The starting design was a 72-residue minibinder modelled against molybdopterin-guanine dinucleotide biosynthesis protein B from Bacillaceae. Its first helix lay across a patch of target helices and loops and supplied most of the interface, with support from its second helix.

Target sequence: MVKPLLFQVAGYQNSGKTTLSLTMIQQMTAAGLKVATIKHHGHGGRPEVVESKDSGKHVMAGAAVSLVEGGGRLIIQAESGSWSLPEEIDLLSFFNPDVILIEGHKHESYPKAVILRDKNDIELLGKLENIQVVLCRDPELVNMLKDTAVPVLNMEHGADWITTHLINKL

Starting binder sequence: SRALEREQEFLRGQAQLHRAAVIIQGELVAEAIGNGESKESVQEKRDILEEYKANYKKAQQAVADVEAEIAQ

The predicted pose of the binder on its target:
């Protein structure tokens, strides 16, 4: 049985999480890895449902899950009172990914990159667990943190480091 | 064992990050005082500093526990 590598990208709003995640997806895919992603919708409310499509209409009518497929594309829409991260990981594991990249859920204890915008984000280092690399948007922060055994990098080097790190673990 | 030694290295790294949080928060407290921020603002930053010190102490204890296990 093969388990995917789980990796989180954590940081506050506008830290560059999405840009980093997109670059990592491109790099890992170019390296031949199958990547699945989870993103927590953190700005209140629910992700949009495609209501004008038949599958969206099924969910709106009360279906717990609706699947539409065609031409190699598959869209699943599901409703529950809540979803746990382990449930989401199990769902995506069906697709046999090499890596599940998790954008957010920062208080979970999976291996993670933490992005710091400036000194005011230092609380993330005080509160979060299982930090594999720290990425800094402020270059002076890199210098202030250089004496840790955990890699501390400028933001621009983060995707390459993480992609290499994950490939080496496979 | 090698598994315990890898855990020790990992926990040391985590403790070092918590220590960095303490140091930097201490600098933020000093800057707040030097800039003449209100007594309430400075106290808020001090309270945060104490929280980070407690987290650092826990991380240090985790390292010590693994070190003791390796020494057995």
């Amino acid at each position: 049985m093969v388990k995917p590598l789980l990796f989180q990208v954590a940081g506050y709003q506008n830290s560059g999480k999405t840009t980093l995640s997109l670059t990592m997806i491109q790099q890992m895919t170019a390296a031949g890895l199958k990547v699945a992603t989870i993103k927590h919708h953190g700005h209140g409310g629910r992700p949009e449902v495609v209501e004008s499509k038949d599958s969206g209409k099924h969910v709106m009518a009360g279906a717990a899950v609706s699947l539409v497929e065609g031409g190699g594309r598959l869209i699943i829409q599901a409703e529950s009172g809540s979803w746990s991260l382990p449930e989401e990981i199990d769902l995506l594991s069906f697709f046999n990914p090499d890596v599940i990249l998790i954008e957010g859920h920062k208080h979970e204890s999976y291996p993670k990159a933490v992005i710091l915008r400036d000194k005011n984000d230092i609380e993330l280092l005080g509160k979060l667990e299982n930090i594999q690399v720290v990425l800094c948007r402020d270059p002076e922060l890199v210098n202030m943190l250089k004496d840790t055994a955990v890699p501390v990098l400028n933001m621009e080097h983060g995707a390459d480091w993480i992609t290499t790190h994950l490939i080496n673990k496979l | 064992s090698r598994a315990l030694e890898r855990e020790q290295e990992f926990l040391r790294g985590q403790a070092q990050l918590h220590r960095a949080a303490v140091i930097i928060q201490g600098e933020l407290v000093a800057e707040a005082i030097g800039n003449g921020e209100s007594k309430e603002s400075v106290q808020e930053k001090r309270d945060i500093l104490e929280e980070y010190k407690a987290n650092y102490k826990k991380a240090q204890q985790a390292v010590a526990d693994v070190e003791a296990e390796i020494a057995q």

On helix 1, binder Leu17, Ala21 and Ile24 met a largely hydrophobic target surface that included Ile122, Leu125, Ile131, Val134, Met144 and Val150. Binder Gln14, Gln16 and His18 hydrogen-bonded to the target backbone, while Glu27, Leu28 and Glu31 gathered around target Lys119. On helix 2, Tyr52 rested against target Glu123, and Asn55 bonded to the backbone of target Gly126. All structures and effects described here came from comparing computed predictions, and none was measured.

The first candidate, Phe10→Tyr, was expected to weaken binding. Phe10, on helix 1, had rested against target Asn130. Tyrosine adds only a hydroxyl to the ring, but the variant could not be placed reliably on the target, so the contacts offered no explanation.

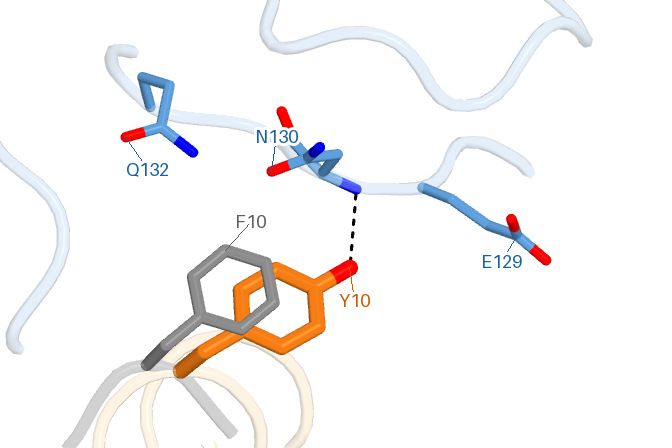
Phe10→Tyr near target Glu129, Asn130 and Gln132, with the old side chain in gray, the new one in orange and target residues in blue. Dashes in these pictures mark polar contacts in a single prediction; only those that persist from model to model count as bonds in the text.

With Gln14→Arg, the binder was predicted to be a looser partner for the target. The glutamine had hydrogen-bonded to the backbone of target Asn130 and Ile131. The variant had no dependable pose, but an amide can both donate and accept hydrogen bonds, which may suit this loop better than the longer, donor-only arginine side chain.

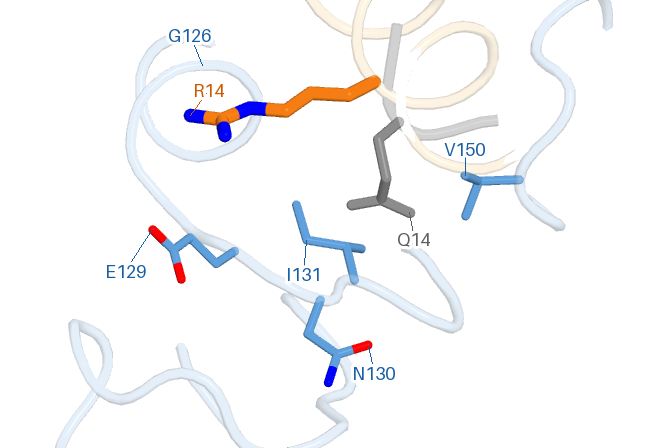
Gln14→Arg beside target Glu129, Asn130 and Ile131.

Engineered into the starting design, Asn55→Asp loosened modelled binding. Aspartate resembles asparagine in shape but replaces the amide that bonded to target Gly126 with a carboxylate. The position of the mutated binder was uncertain, leaving the cause unresolved.

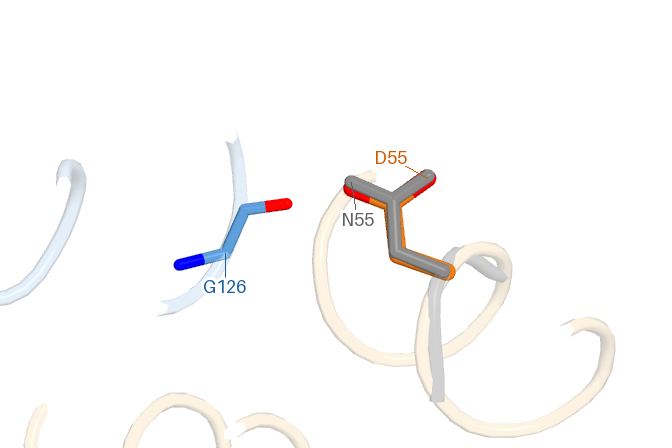
Asn55→Asp beside target Gly126.

The predicted grip of the His18→Arg variant on the target tightened greatly. From helix 1, histidine had hydrogen-bonded to the backbone of target Leu125 and Gly126. Arginine kept these bonds, extended them to Lys127 and Leu128, and lay against Lys127 as well as Gly126. A target helix ends here, and its exposed carbonyls probably suit a positively charged group rich in hydrogen-bond donors. Binder Glu51 also gained a salt bridge to target Lys127, although Gln14 lost its packing against target Asn130. This candidate became the running best.

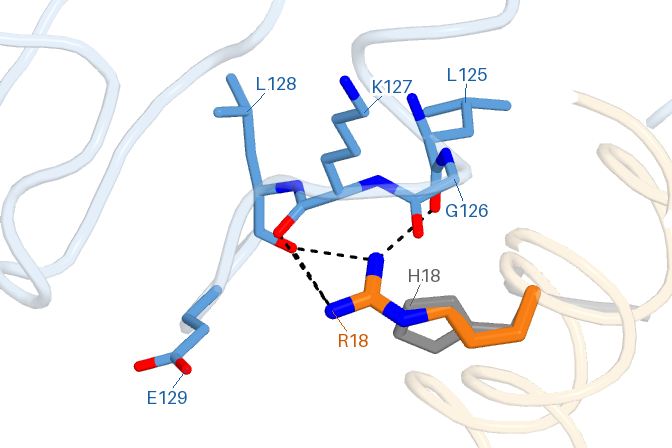
His18→Arg with the target segment from Leu125 to Glu129.

Computed against the new running best, Asn55→His was negative for binding. Histidine preserved the hydrogen bond to target Gly126, but binder Arg18 lost its bond to the backbone of target Lys127. The ring may have disturbed the nearby arginine, and Asn55 was retained.

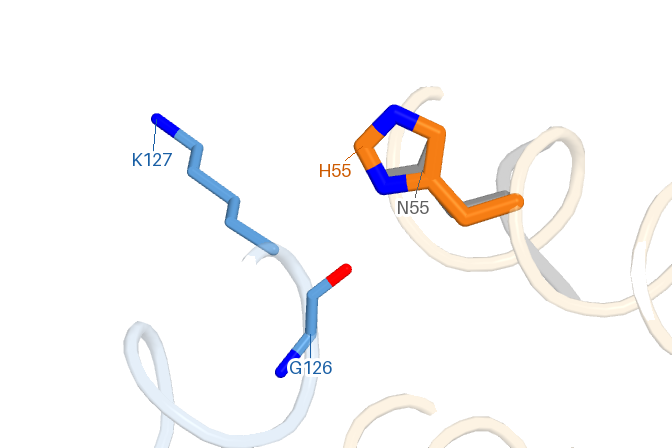
Asn55→His near target Gly126 and Lys127.

Gly13→Leu was expected to weaken binding severely. The glycine, on helix 1, had only grazed target Ala149 and Val150, and no reliable placement emerged with leucine. The helix plausibly passed too close to the target here to admit a bulky side chain.

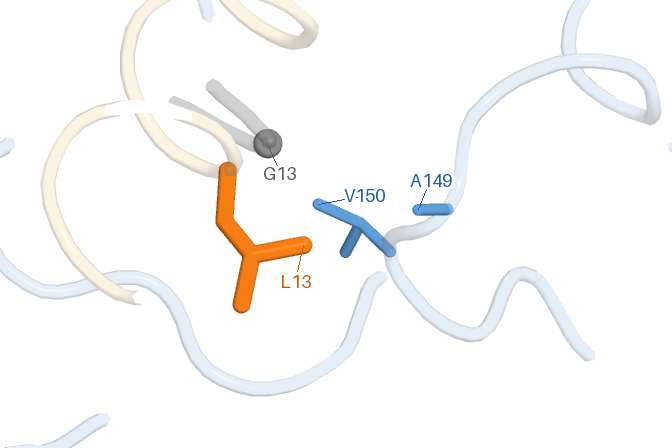
Gly13→Leu opposite target Ala149 and Val150.

With Gly13→Ile, the binder was predicted to be a far looser partner. Isoleucine did settle against target Val150, but binder Gln16 lost its packing with target Thr148, and binder Leu17 lost target Val134. Both mutations at position 13 were consistent with added bulk displacing the helix, at a cost that a new contact did not repay.

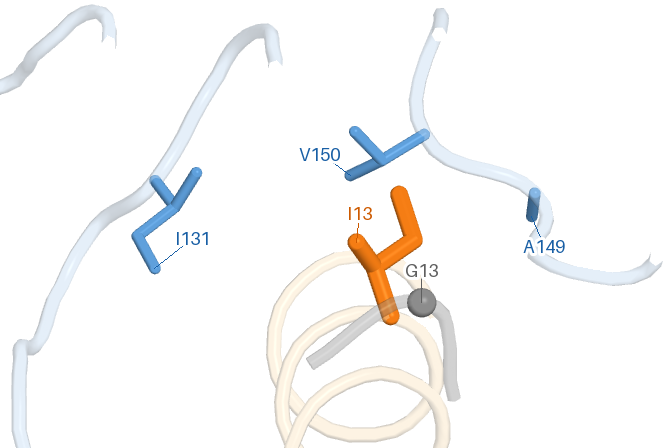
Gly13→Ile with target Ile131, Ala149 and Val150.

Introduced into the running best, Arg18→Leu sharply loosened computed binding. Leucine still touched target Gly126, but its hydrocarbon side chain could form none of arginine's hydrogen bonds. The losses spread to the bond from binder Gln14 to target Asn130, the contact of binder Ala21 with target Leu125, and the salt bridge from binder Glu51 to target Lys127. This suggested that Arg18 helped to seat the wider interface.

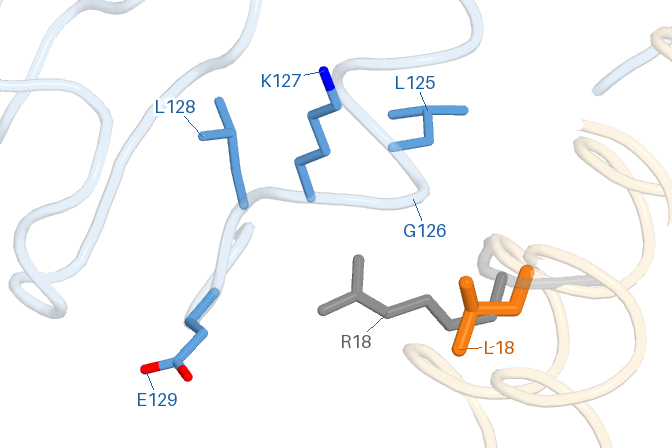
Arg18→Leu alongside target Leu125, Gly126, Lys127 and Leu128.

The modelled grip of the Leu28→Ala variant loosened. Leucine had lain against target Lys119, whose long aliphatic stem offers a packing surface, whereas alanine made no lasting contact. Binder Ala21 and Ile24 also parted from target Leu125 and Met144, respectively, and Arg18 lost its bond to target Lys127. The larger side chain apparently steadied this stretch of helix 1.

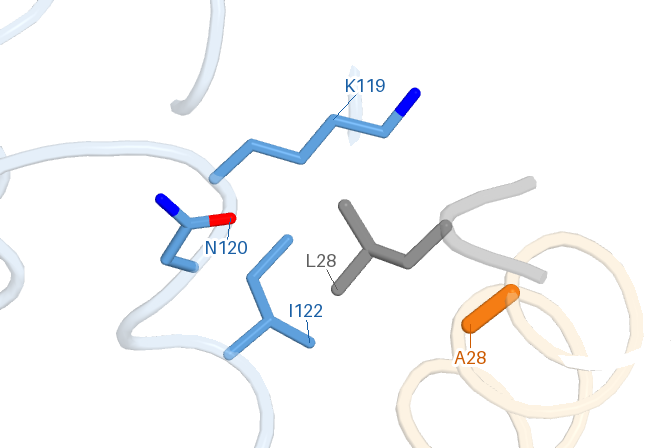
Leu28→Ala near target Lys119, Asn120 and Ile122.

Computed against the running best, Tyr52→Leu was positive for binding. Leucine touched the same target residues that tyrosine did in this background: Glu123, Gly126 and Lys127. A turn away on helix 2, binder Ile48 gained contact with target Glu123, while Arg18 gave up both its bond and its packing with target Lys127. The smaller side chain may have let helix 2 fit more closely against the target helix. Leu52 was carried forward with Arg18.

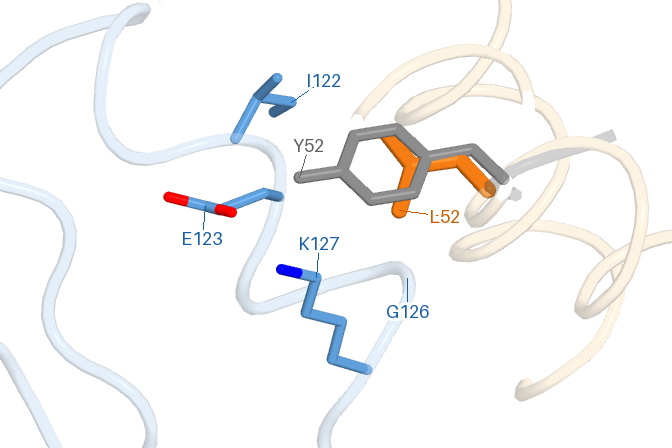
Tyr52→Leu facing target Ile122, Glu123, Gly126 and Lys127.

Ala20→Leu was expected to leave binding essentially as it was. Alanine, on helix 1, had lightly brushed target Ile122 and Leu145, and leucine made fuller contact with target Leu145 and Thr148. The site appeared to have room for a larger group, but filling it brought no clear benefit, and the mutation was not kept.

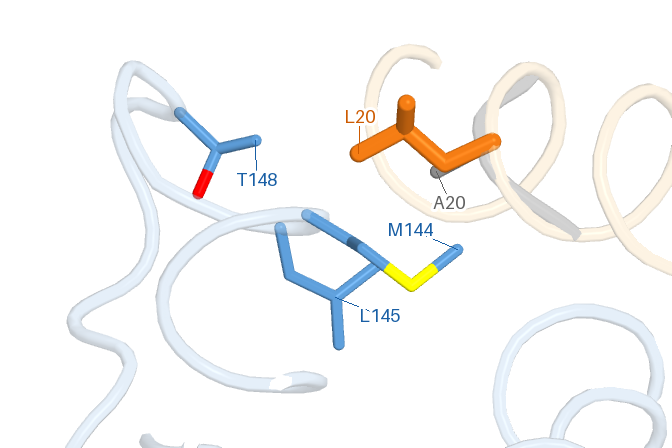
Ala20→Leu near target Met144, Leu145 and Thr148.

With Glu27→Ser, the binder was predicted to be a largely unchanged partner. Although Glu27 had formed a salt bridge with target Lys119 in the starting design, in the running best it merely skimmed target Met144. Serine made no persistent contact, and binder Ile24 lost its packing with Lys119. The glutamate seemed to contribute little by this stage, but was left in place.

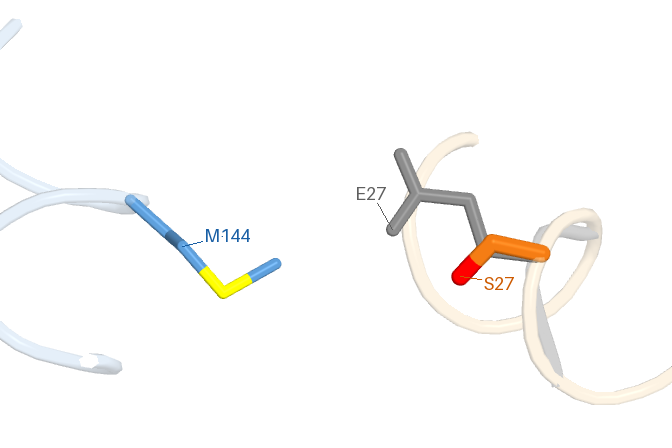
Glu27→Ser beside target Met144.

Engineered into the running best, Glu51→Gln roughly preserved modelled binding. On helix 2, the salt bridge to target Lys127 gave way to a hydrogen bond and packing with the same lysine. A neutral polar partner thus appeared to serve about as well as a charged one, and the running best stayed the same.

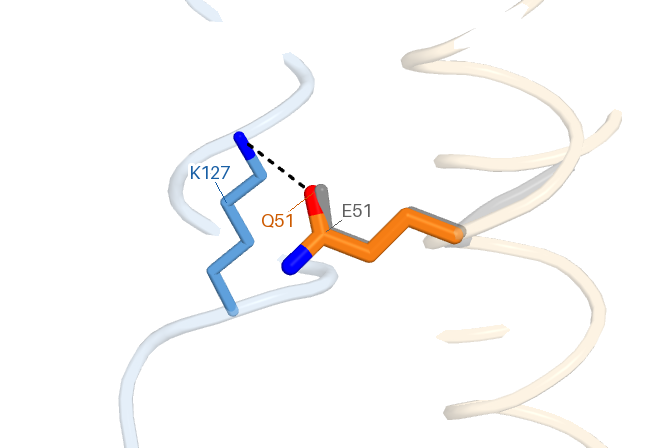
Glu51→Gln beside target Lys127.

The predicted grip of the Arg18→Trp variant loosened greatly. Tryptophan lay against target Leu125 and Gly126 and kept the backbone bond to Leu125, but those to Gly126 and Leu128 disappeared. Taken with histidine and leucine, this suggested that the site rewarded arginine's spread of donors, and perhaps its charge, more than hydrophobic bulk.

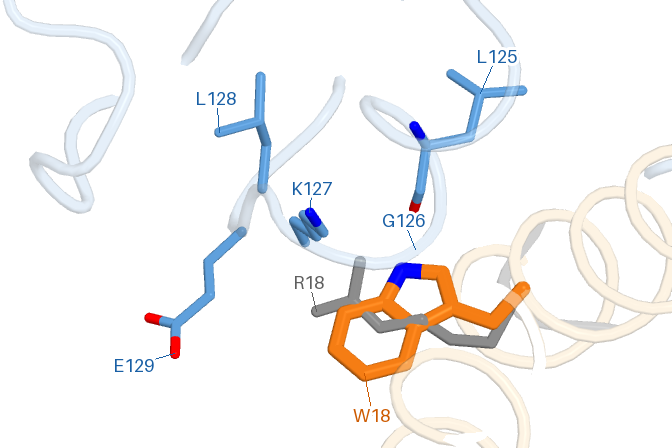
Arg18→Trp with target residues Leu125 through Glu129.

Computed against the running best, Leu17→Met was negative for binding. Leucine had nestled among target Leu125, Ile131, Val134, Thr148 and Val150, of which methionine retained only Ile131 and Val150. Binder Gln14 lost its bond to target Asn130, and a new salt bridge from Arg18 to target Glu129 did not compensate. Branched leucine probably filled this hydrophobic recess better than the slender, flexible methionine.

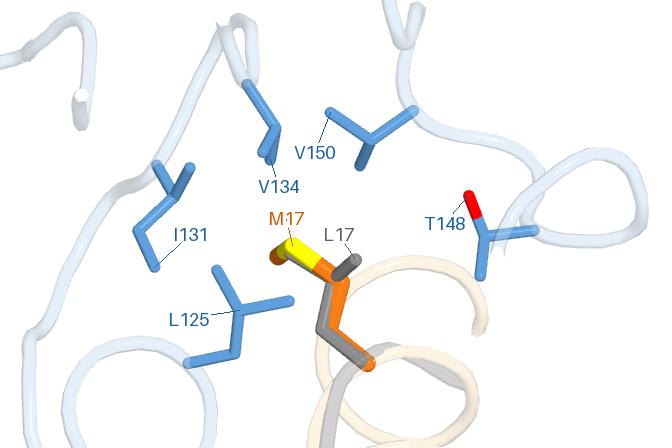
Leu17→Met among target Leu125, Ile131, Val134, Thr148 and Val150.

Asn55→Glu was expected to leave binding about the same. Glutamate rested against target Gly126 without hydrogen-bonding to it, and binder Leu52 lost contact with target Lys127. Since histidine had kept that bond and fared worse, while aspartate shared glutamate's charge and also fared worse, neither feature alone explained this position. These mutations were also made in different backgrounds. Asn55 remained.

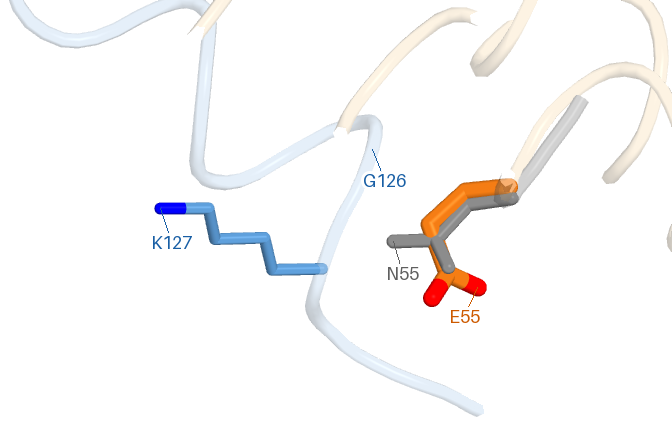
Asn55→Glu near target Gly126 and Lys127.

With Glu31→Asp, the binder was predicted to be neither an appreciably tighter nor a looser partner. Glutamate, on helix 1, had formed a salt bridge with target Lys119, which the shorter aspartate scarcely reached. The ion pair probably added little, as is common where water competes for charged groups, and the mutation was not adopted.

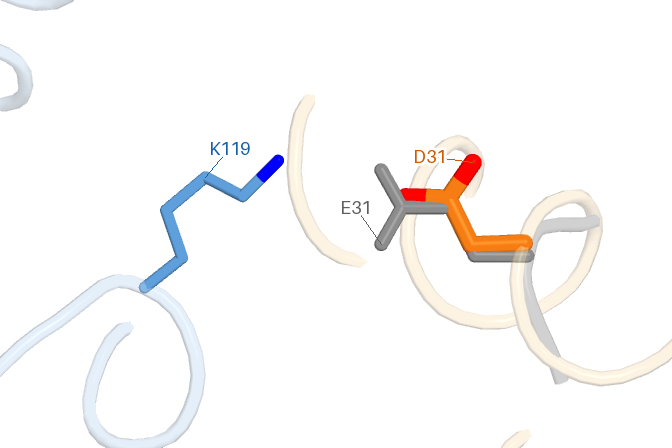
Glu31→Asp beside target Lys119.

The best design overall was His18→Arg/Tyr52→Leu. Its interface was modelled with confidence, and its predicted binding was far better than that of the starting design.

Final binder sequence: SRALEREQEFLRGQAQLRRAAVIIQGELVAEAIGNGESKESVQEKRDILEELKANYKKAQQAVADVEAEIAQ

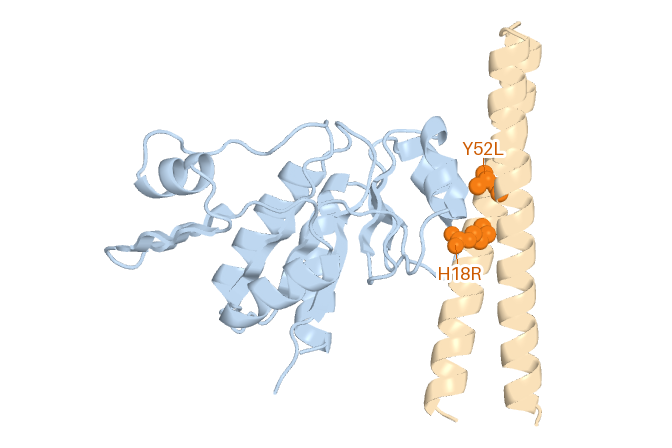
The whole final complex, with the target in pale blue, the binder in pale orange and the side chains from His18→Arg/Tyr52→Leu as orange spheres.

Against this target, the predictions favored a binder that combined hydrogen bonds to exposed backbone with closely fitted hydrophobic packing. On helix 1, they favored arginine at position 18 to engage the backbone of target Leu125, Gly126 and Leu128, and glutamine at 14 for the target loop at Asn130 and Ile131. Leucine was preferred at 17 for the hydrophobic recess and at 28 against target Lys119, with phenylalanine at 10 and glycine at the close approach of position 13. On helix 2, they favored leucine over tyrosine at 52, and asparagine or glutamate at 55. Binder Gln16, Ala21, Ile24 and Ile48 also made contacts, but their preferences were not tested.

Binder positions 20, 27, 31 and 51 each tolerated the mutation tried, so extra packing or an individual salt bridge there appeared to matter little. The predictions weighed most heavily against bulk at position 13 and hydrophobic replacements for Arg18. They also disfavored tyrosine at 10, arginine at 14, methionine at 17, alanine at 28, and aspartate or histidine at 55.